The binder covered a patch of excinuclease ABC subunit C from Pseudomonadota where a helix, bearing both hydrophobic and charged side chains, lay beside strand residues and neighbouring loops. All structures and outcomes here were computed rather than measured, so every effect on binding is a prediction.

Target sequence: MAFYVYMVMNPTTGALYIGHTDDISRRAHEHRHGLLPGWSRDHGCKKLVWYADFESRDAAKQREWQMKKWKRDWKLRQIAEDNPDGVDLYERLNW

Starting nanobody (VHH): EVQLVESGGGVVQPGGSLRLSCVASRITFGIRWMAWYRQTPGNQRDWLATILGETVTRYADSVKGRFTVSRDNAKNTVYLQMNSLRPEDTALYYCRDANHDYWGQGTLVTVSS

A model of the two together, with the target as the first chain:
């Protein structure tokens, strides 16, 4: 069983939202289609640009908390390192 | 809608240099996530370099240290500076706007002795 930390981006503005989930496919679908009221929908963060898996929910929550404190350039470096092609990672998820 | 046009390709001897340009023809968006690829006949396009935001860059191992990506927002242009060119760098070079999945038409680079 895996838990995930992820980043979604507004592809026009570059706005970033960070979250955690135990179902990355469902959560990415929800962001993509604007099904989650809140900051990310209000800022159009629909493109899944990064995620990583974790062995426990607590590990994922701790990582999410740490990453929310990162400067923007640190977040962008993590994205560029793991997703240099700039693919919407939703396309890689199994439905 | 954005249109991307690559230029700067040509014929160069091994060890030479070229600078490729990718100009966005529409000015309604910023160049935030741009990447360079190349393609040889019979092969898929290979990722070479990415520029994300203003300063974050990443390079494929095959070009690291020889190629440099940069941008000029005032001109809506991304550059690929290619140094120490080798015959295996011969390819059609493309730029891509990754956030909108737009591709240019490509510019041909030929490295031959």
């Amino acid at each position: 069983m895996a838990f995930y930390v992820y980043m979604v981006m507004n592809p026009t503005t570059g706005a970033l939202y960070i979250g955690h989930t135990d179902d990355i496919s469902r959560r990415a679908h929800e962001h993509r289609h604007g099904l989650l009221p809140g900051w990310s929908r209000d800022h159009g963060c629909k493109k899944l640009v990064w995620y990583a898996d974790f062995e426990s929910r607590d590990a994922a929550k701790q990582r999410e908390w740490q990453m929310k404190k990162w400067k923007r350039d640190w977040k962008l470096r993590q994205i560029a390192e793991d997703n240099p092609d700039g693919v919407d990672l939703y396309e890689r998820l199994n439905w | 809608e954005v249109q991307l046009v690559e230029s700067g390709g040509g014929v160069v001897q091994p060890g030479g240099s070229l600078r490729l340009s990718c100009v966005a023809s529409r000015i309604t968006f910023g160049i935030r996530w741009m990447a360079w690829y190349r393609q040889t006949p019979g092969n898929q396009r290979d990722w070479l370099a990415t520029i994300l935001g203003e300063t974050v860059t990443r390079y494929a191992d095959s070009v690291k240290g020889r190629f440099t990506v940069s941008r000029d927002n005032a001109k809506n242009t991304v550059y690929l500076q290619m140094n120490s060119l080798r015959p295996e760098d011969t390819a059609l070079y493309y730029c891509r706007d990754a956030n909108h999945d737009y591709w240019g038409q490509g510019t041909l680079v030929t490295v031959s002795s």

Numbering ran sequentially along each chain, without an antibody scheme. At the start, the binder's CDR1 met the target's Thr13 and a hydrophobic patch around Met9, Val49 and Ile79. CDR2 lay along the helix, CDR3 reached target Pro11, Lys47 and Asp85, and framework Trp47 rested on target Pro84.

## Variant 1: positions 29, 30, 58 and 100

The first variant combined p.Phe29Arg, p.Gly30Arg, p.Arg58Gln and p.His100Phe. Binder Phe29 and Gly30 had no steady contacts, Arg58 lay against target Ala80 and Glu81, and His100 grazed target Pro11 and Thr12.

It was a better predicted binder and became the parent, the design on which further replacements were made. Phe100 packed against Pro11 and Thr12, both new arginines brushed Thr12, and Gln58 kept its predecessor's contacts. An aromatic ring suits a proline surface, but no single replacement could be credited.

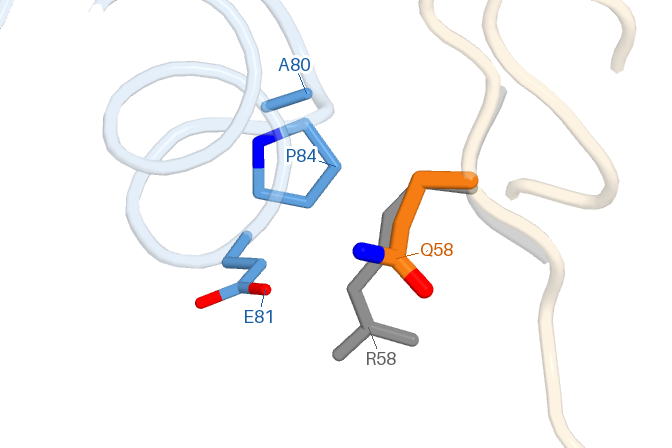
The p.Arg58Gln replacement, with the old side chain gray, the new one orange and target Ala80, Glu81 and Pro84 blue. Only one of the repeated predictions is pictured each time, with dashes for its possible hydrogen bonds; the description keeps to bonds found in a majority of the models.

## Variant 2: position 33

In CDR1, p.Trp33Leu replaced a ring that sat against target Met9, Val49, Ile79 and Gly86. This was predicted to be very harmful. No reliable pose emerged; leucine, though hydrophobic, was probably too small to span the patch.

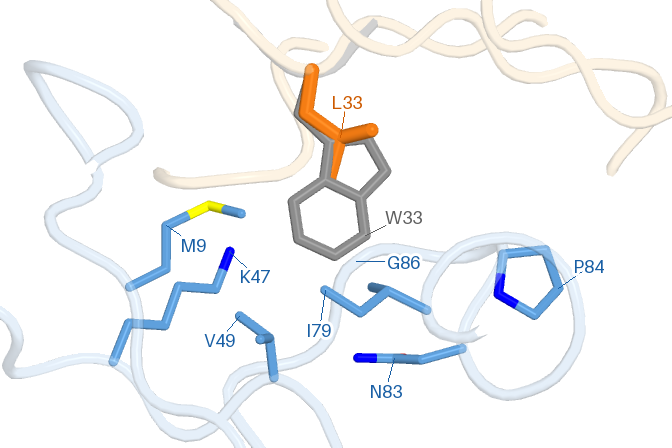
p.Trp33Leu overlaid on the parent's pose, with target Met9, Val49, Ile79 and Gly86.

## Variant 3: position 56

The CDR2 replacement p.Val56Ser altered a residue resting on Asp73, Leu76 and Arg77 of the target helix. The variant was a far poorer predicted binder. It could not be placed confidently, perhaps because a small polar side chain covered the helix less well than valine's methyl groups.

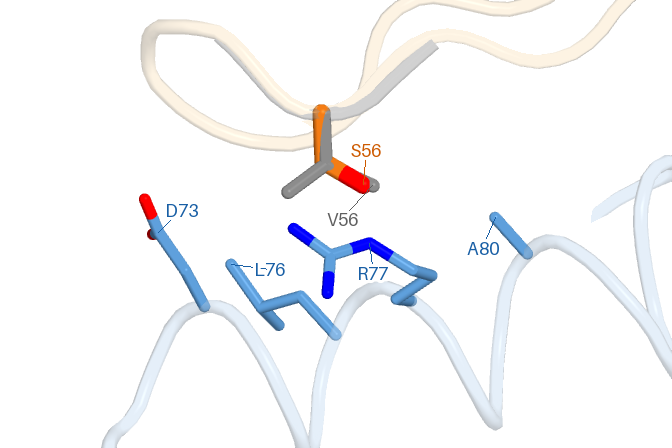
p.Val56Ser overlaid on the parent's pose, beside target Asp73, Leu76 and Arg77.

## Variant 4: position 58

With p.Gln58Gly, CDR2 gave up the side chain lying on target Ala80 and Glu81. The change was predicted to be very harmful, and the pose was uncertain. Lost packing or a more flexible backbone could have been responsible.

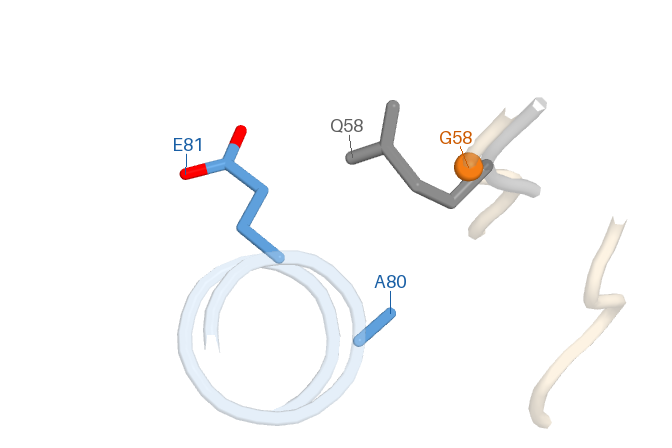
p.Gln58Gly beside target Ala80 and Glu81.

## Variant 5: positions 33, 53, 58 and 99

This variant carried p.Trp33His, p.Gly53Asp, p.Gln58Glu and p.Asn99Lys. In the parent, Trp33 covered the hydrophobic patch, Gly53 grazed target Leu76, Gln58 met target Ala80 and Glu81, and Asn99 hydrogen-bonded to target Lys47 and the Pro11 backbone.

The result was a far poorer predicted binder with no dependable pose. A smaller ring at 33 may have contributed, as may like charges: Glu58 near target Glu81, and Lys99 near target Lys47.

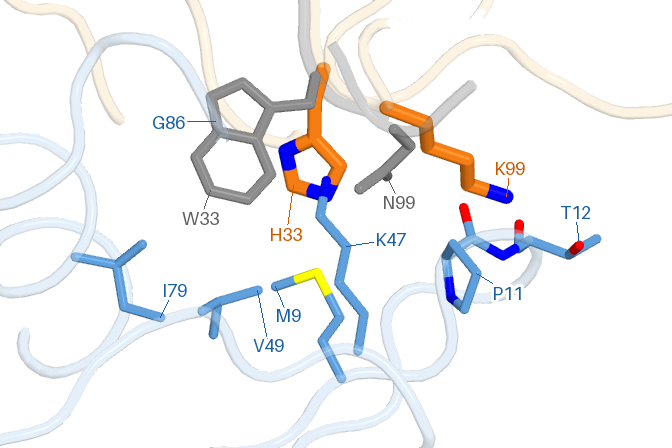
p.Trp33His and p.Asn99Lys overlaid on the parent's pose, with target Met9, Pro11, Lys47 and Ile79.

## Variant 6: position 29

In CDR1, p.Arg29Met replaced an arginine that only brushed target Thr12. It was predicted to be harmful. Met29 made no lasting contact, although binder Trp33 gained packing against target Asn83. These small shifts did not explain the loss.

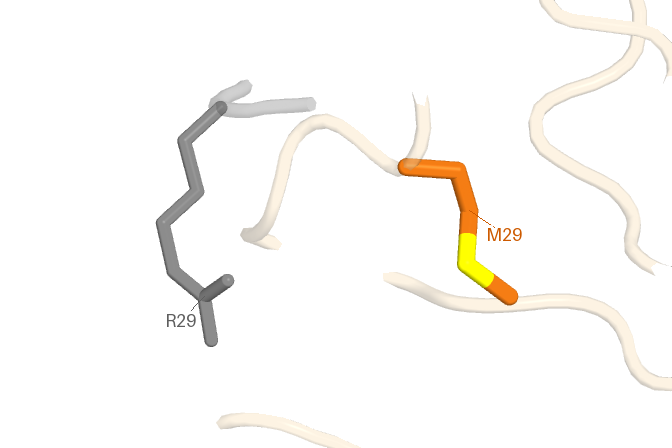
p.Arg29Met, with the parent laid onto the new pose and no target residue near enough to draw.

## Variant 7: positions 29, 56, 96 and 99

Here p.Arg29Leu, p.Val56Glu, p.Arg96Lys and p.Asn99Trp came together. Binder Arg29 had grazed target Thr12 and Val56 had rested on the helix, while Arg96 bonded to the target's Asp85 backbone and Asn99 to its Pro11 and Lys47.

The combination was predicted to be very harmful and gave no trustworthy pose. Disrupted CDR3 hydrogen bonds and a new carboxylate near target Asp73 were plausible causes that could not be separated.

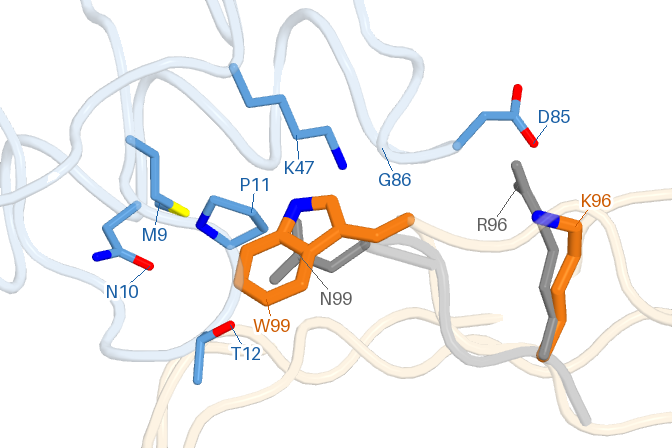
p.Asn99Trp and p.Arg96Lys overlaid on the parent's pose, with target Pro11, Lys47 and Asp85.

## Variant 8: position 32

The CDR1 replacement p.Arg32Leu changed a residue that lay against target Thr13. The variant was a better predicted binder and became the new parent. Leu32 packed against target Met9 instead, probably extending the hydrophobic contact made by its neighbour Trp33.

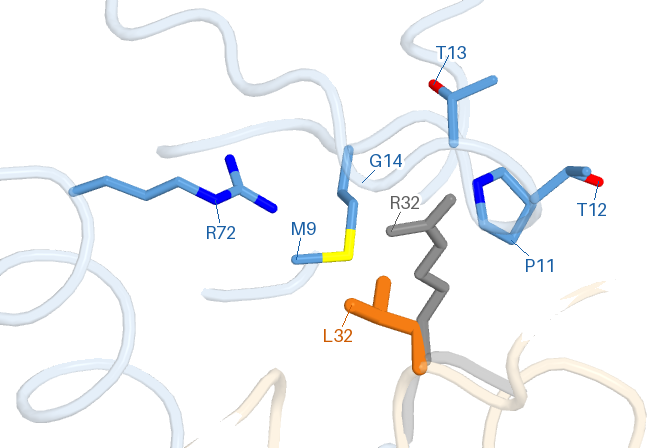
p.Arg32Leu with target Met9, Thr13 and Gly14.

## Variant 9: positions 52, 56, 96 and 99

This variant joined p.Leu52Phe and p.Val56Leu with p.Arg96Leu and p.Asn99Asp. Binder Leu52 had touched target Leu76 and Ile79, with Val56 nearby on the helix, while Arg96 and Asn99 supplied CDR3's hydrogen bonds.

It was a far poorer predicted binder, and its placement was unresolved. Larger side chains may have crowded the helix, and leucine could not reproduce arginine's side-chain bond to target Asp85.

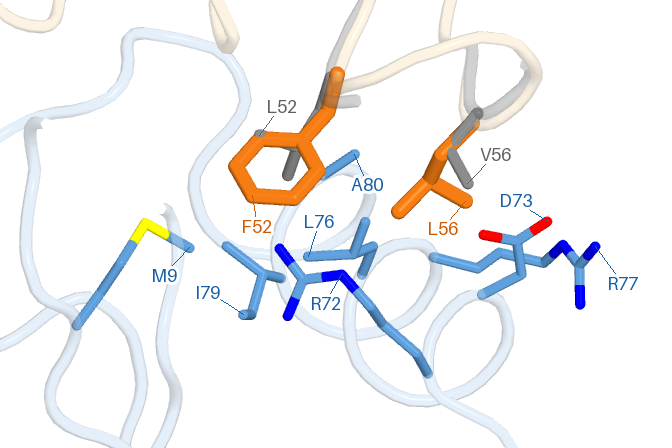
p.Val56Leu and p.Leu52Phe overlaid on the parent's pose, with target Asp73, Leu76, Arg77 and Ile79.

## Variant 10: position 99

In CDR3, p.Asn99Tyr replaced the amide that lay on target Pro11 and hydrogen-bonded to its backbone and to target Lys47. The replacement was predicted to be very harmful.

Tyr99 packed against target Pro11, Lys47 and Val49, bonded to the target's Met9 backbone, and reached Lys47 through its own backbone. The broader contact apparently did not make up for the compact bridge that asparagine had formed.

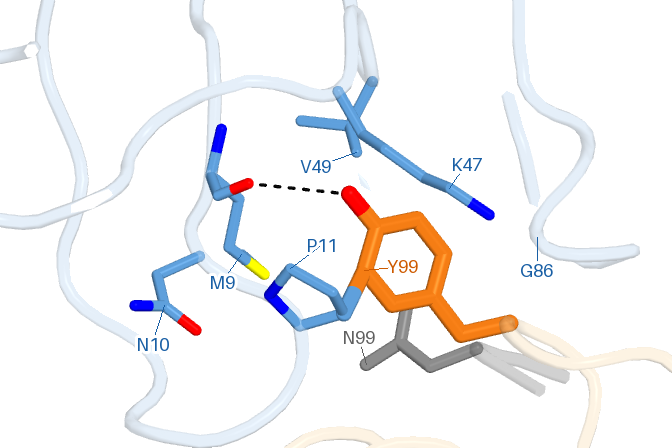
p.Asn99Tyr with target Met9, Pro11, Lys47 and Val49.

## Variant 11: position 56

The replacement p.Val56Asp put a carboxylate where valine had met target Asp73, Leu76 and Arg77. A far poorer predicted binder resulted. It adopted a different pose, in which Asp56 formed a salt bridge with target Lys47. As with serine, the likely problem was lost nonpolar contact with the helix, here perhaps worsened by repulsion from Asp73.

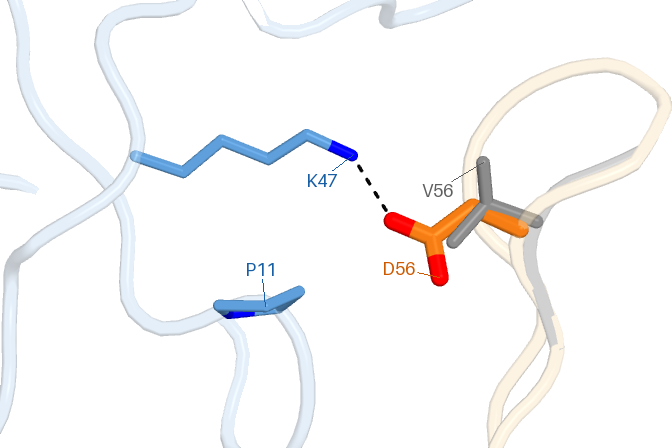
p.Val56Asp with target Pro11 and Lys47, the parent laid onto the new pose.

## Variant 12: position 53

In CDR2, p.Gly53Tyr added a ring where glycine had only skimmed target Leu76. This was predicted to be harmful. Tyr53 contacted target Met9, Gly14, Arg72 and Leu76 and bonded to the Gly14 backbone, but binder Phe100 lost its packing against target Thr12. Accommodating the ring may have strained the loop or shifted the binder.

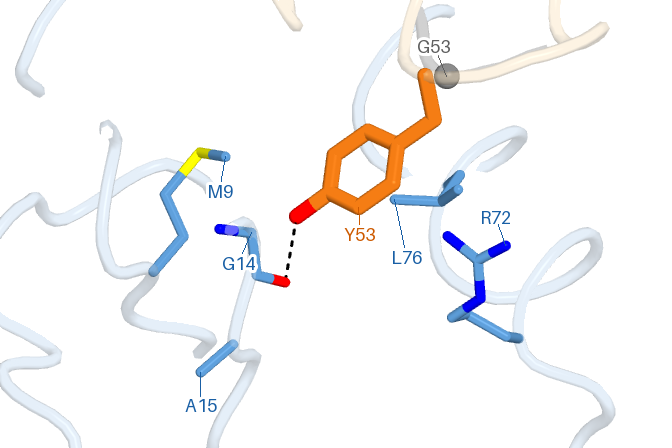
p.Gly53Tyr with target Met9, Gly14, Arg72 and Leu76.

## Variant 13: positions 32, 58, 96 and 100

The replacements were p.Leu32Phe, p.Gln58Tyr, p.Arg96His and p.Phe100Val. The old residues had met, respectively, the target's Met9, its Ala80 and Glu81, its Asp85 backbone, and its Pro11 and Thr12.

Together they were predicted to be very harmful, leaving no credible pose. Shorter side chains at 96 and 100 might have failed to reach their partners, though the new rings could also have mattered.

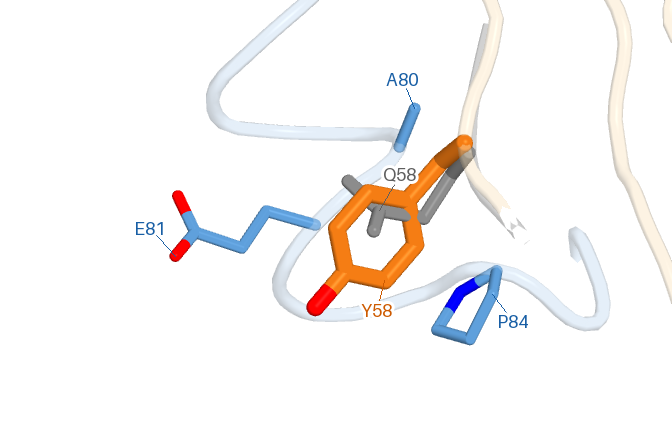
p.Gln58Tyr beside target Ala80, Glu81 and Pro84.

## Variant 14: positions 29, 53, 56 and 58

This variant combined p.Arg29Ser, p.Gly53Trp, p.Val56Leu and p.Gln58Lys. Binder Arg29 and Gly53 had lightly touched target Thr12 and Leu76, respectively, while Val56 and Gln58 lay along the helix.

It was a far poorer predicted binder and could not be positioned reliably. Added bulk at 53 and 56 was a possible cause, consistent with the earlier tyrosine at 53.

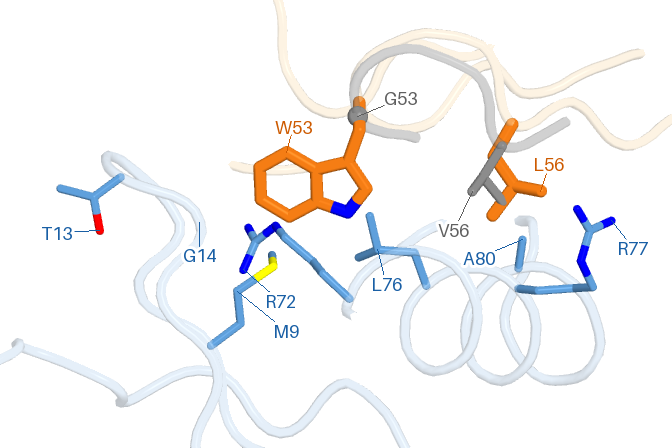
p.Val56Leu and p.Gly53Trp with target Met9, Arg72, Leu76 and Arg77.

## Variant 15: positions 32, 33, 98 and 100

Here p.Leu32Ile and p.Trp33Tyr accompanied p.Ala98Pro and p.Phe100Thr. Binder Leu32 and Trp33 had shared the hydrophobic patch, Ala98 had grazed target Lys47, Asp85 and Gly86, and Phe100 had covered target Pro11 and Thr12.

The set was predicted to be very harmful. Ile32 moved to target Thr13 and Gly14, Tyr33 bonded to the target's Asn83 backbone, and both Tyr33 and Pro98 lay against Gly86. Thr100 had no steady contact, and binder Arg96 lost its bond to Asp85. Uncovering the hydrophobic patch probably contributed, among these several losses.

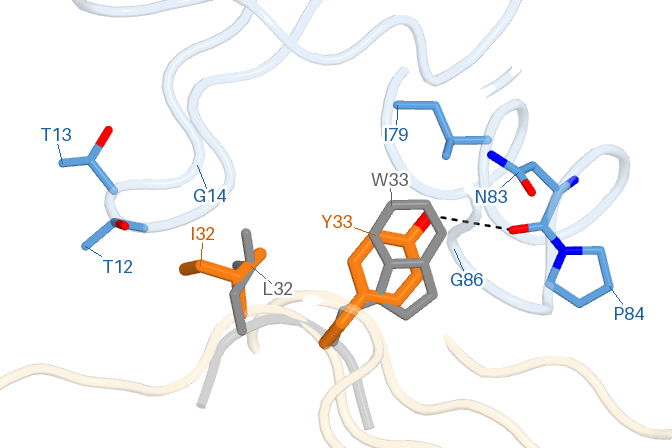
p.Trp33Tyr and p.Leu32Ile with target Thr13, Gly14, Asn83 and Gly86.

## Variant 16: position 58

On its own, p.Gln58Lys placed a positive charge where glutamine had rested on target Ala80 and Glu81. It was predicted to be harmless but no improvement, so the parent was kept.

Lys58 preserved the packing and added a salt bridge to Glu81, whose benefit may have been offset by the cost of shedding water. This suggested that lysine alone had not caused the loss in variant 14.

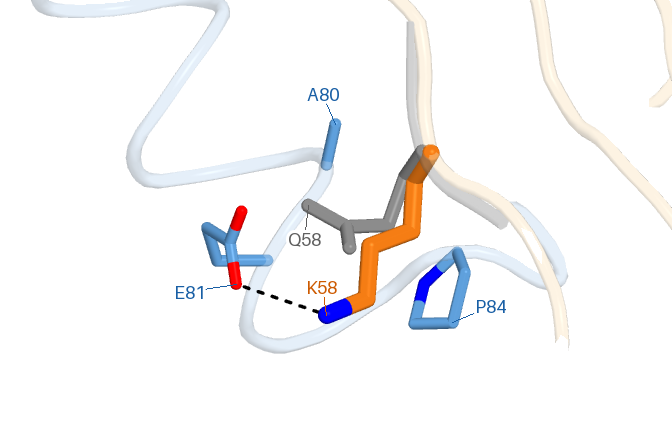
p.Gln58Lys beside target Ala80, Glu81 and Pro84.

## Variant 17: positions 33, 50, 52 and 98

This variant carried p.Trp33Thr, p.Thr50Tyr, p.Leu52Ile and p.Ala98Asn. In the parent, Trp33 covered the hydrophobic patch, Thr50 bonded to the target's Pro84 backbone, Leu52 met target Leu76 and Ile79, and Ala98 made only glancing contacts.

It was a far poorer predicted binder, without a settled pose. Losing the tryptophan ring was a likely contributor, given variant 2, but was not isolated here.

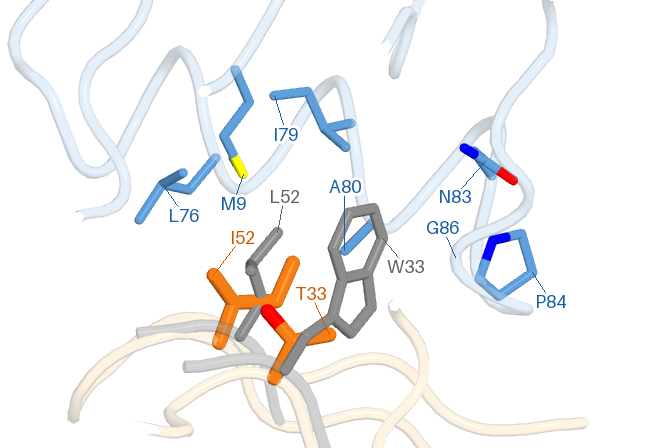
p.Trp33Thr and p.Leu52Ile overlaid on the parent's pose, with target Met9, Leu76 and Ile79.

## Variant 18: positions 32, 33, 52 and 99

The replacements p.Leu32Ile, p.Trp33Phe and p.Leu52Val reshaped the side chains over target Met9, Val49, Leu76 and Ile79, while p.Asn99Val changed the residue linking target Pro11 and Lys47.

The combination was predicted to be very harmful, and no convincing pose was found. Even conservative exchanges may have left gaps, and valine's side chain could not make asparagine's hydrogen bonds.

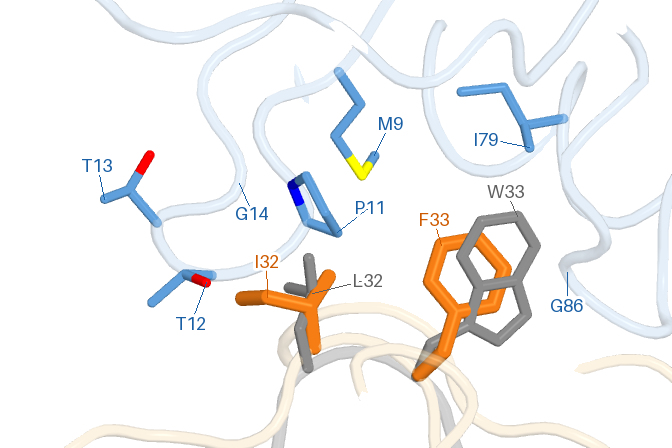
p.Trp33Phe and p.Leu32Ile with target Met9, Thr13, Ile79 and Gly86.

## The resulting design and what the target favored

The best design was variant 8, a far better predicted binder than the start, with a confidently modelled interface. It carried p.Phe29Arg, p.Gly30Arg, p.Arg32Leu, p.Arg58Gln and p.His100Phe.

Final sequence: EVQLVESGGGVVQPGGSLRLSCVASRITRRILWMAWYRQTPGNQRDWLATILGETVTQYADSVKGRFTVSRDNAKNTVYLQMNSLRPEDTALYYCRDANFDYWGQGTLVTVSS

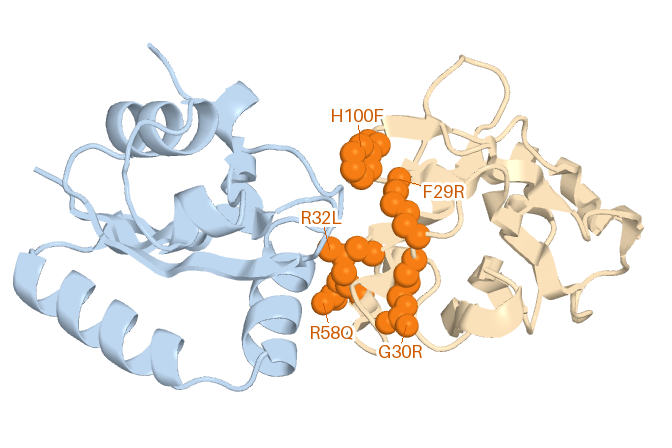
The whole final complex, with the target pale blue, the binder pale orange and the side chains that differ from the start as orange spheres.

The predictions favored a closely fitted hydrophobic centre. Binder position 33 called for tryptophan's broad ring over target Met9, Val49, Ile79 and Gly86, with leucine preferred to arginine beside it at 32. Leu52 and a compact, nonpolar Val56 covered the helix. Position 58 accepted glutamine or lysine, apparently needing enough side chain to lie across target Ala80 and Glu81. Trp47 and Phe100 rested on target prolines, though neither was tested alone.

Around that centre, the favored design kept well-placed polar groups. The evidence was clearest for the small amide of binder Asn99, between target Pro11 and Lys47. Binder Thr50 and Arg96 bonded to the target backbone at Pro84 and Asp85, and binder Tyr37 and Thr55 to target Asp85 and Asp73, but their separate contributions remained unknown. Arginine was preferred to methionine at 29, for no evident structural reason.

The predictions argued against shrinking binder Trp33, putting serine or aspartate at 56, removing the side chain at 58, or adding large rings at 53 or 99. Extra contacts and new salt bridges did not by themselves make a better predicted binder.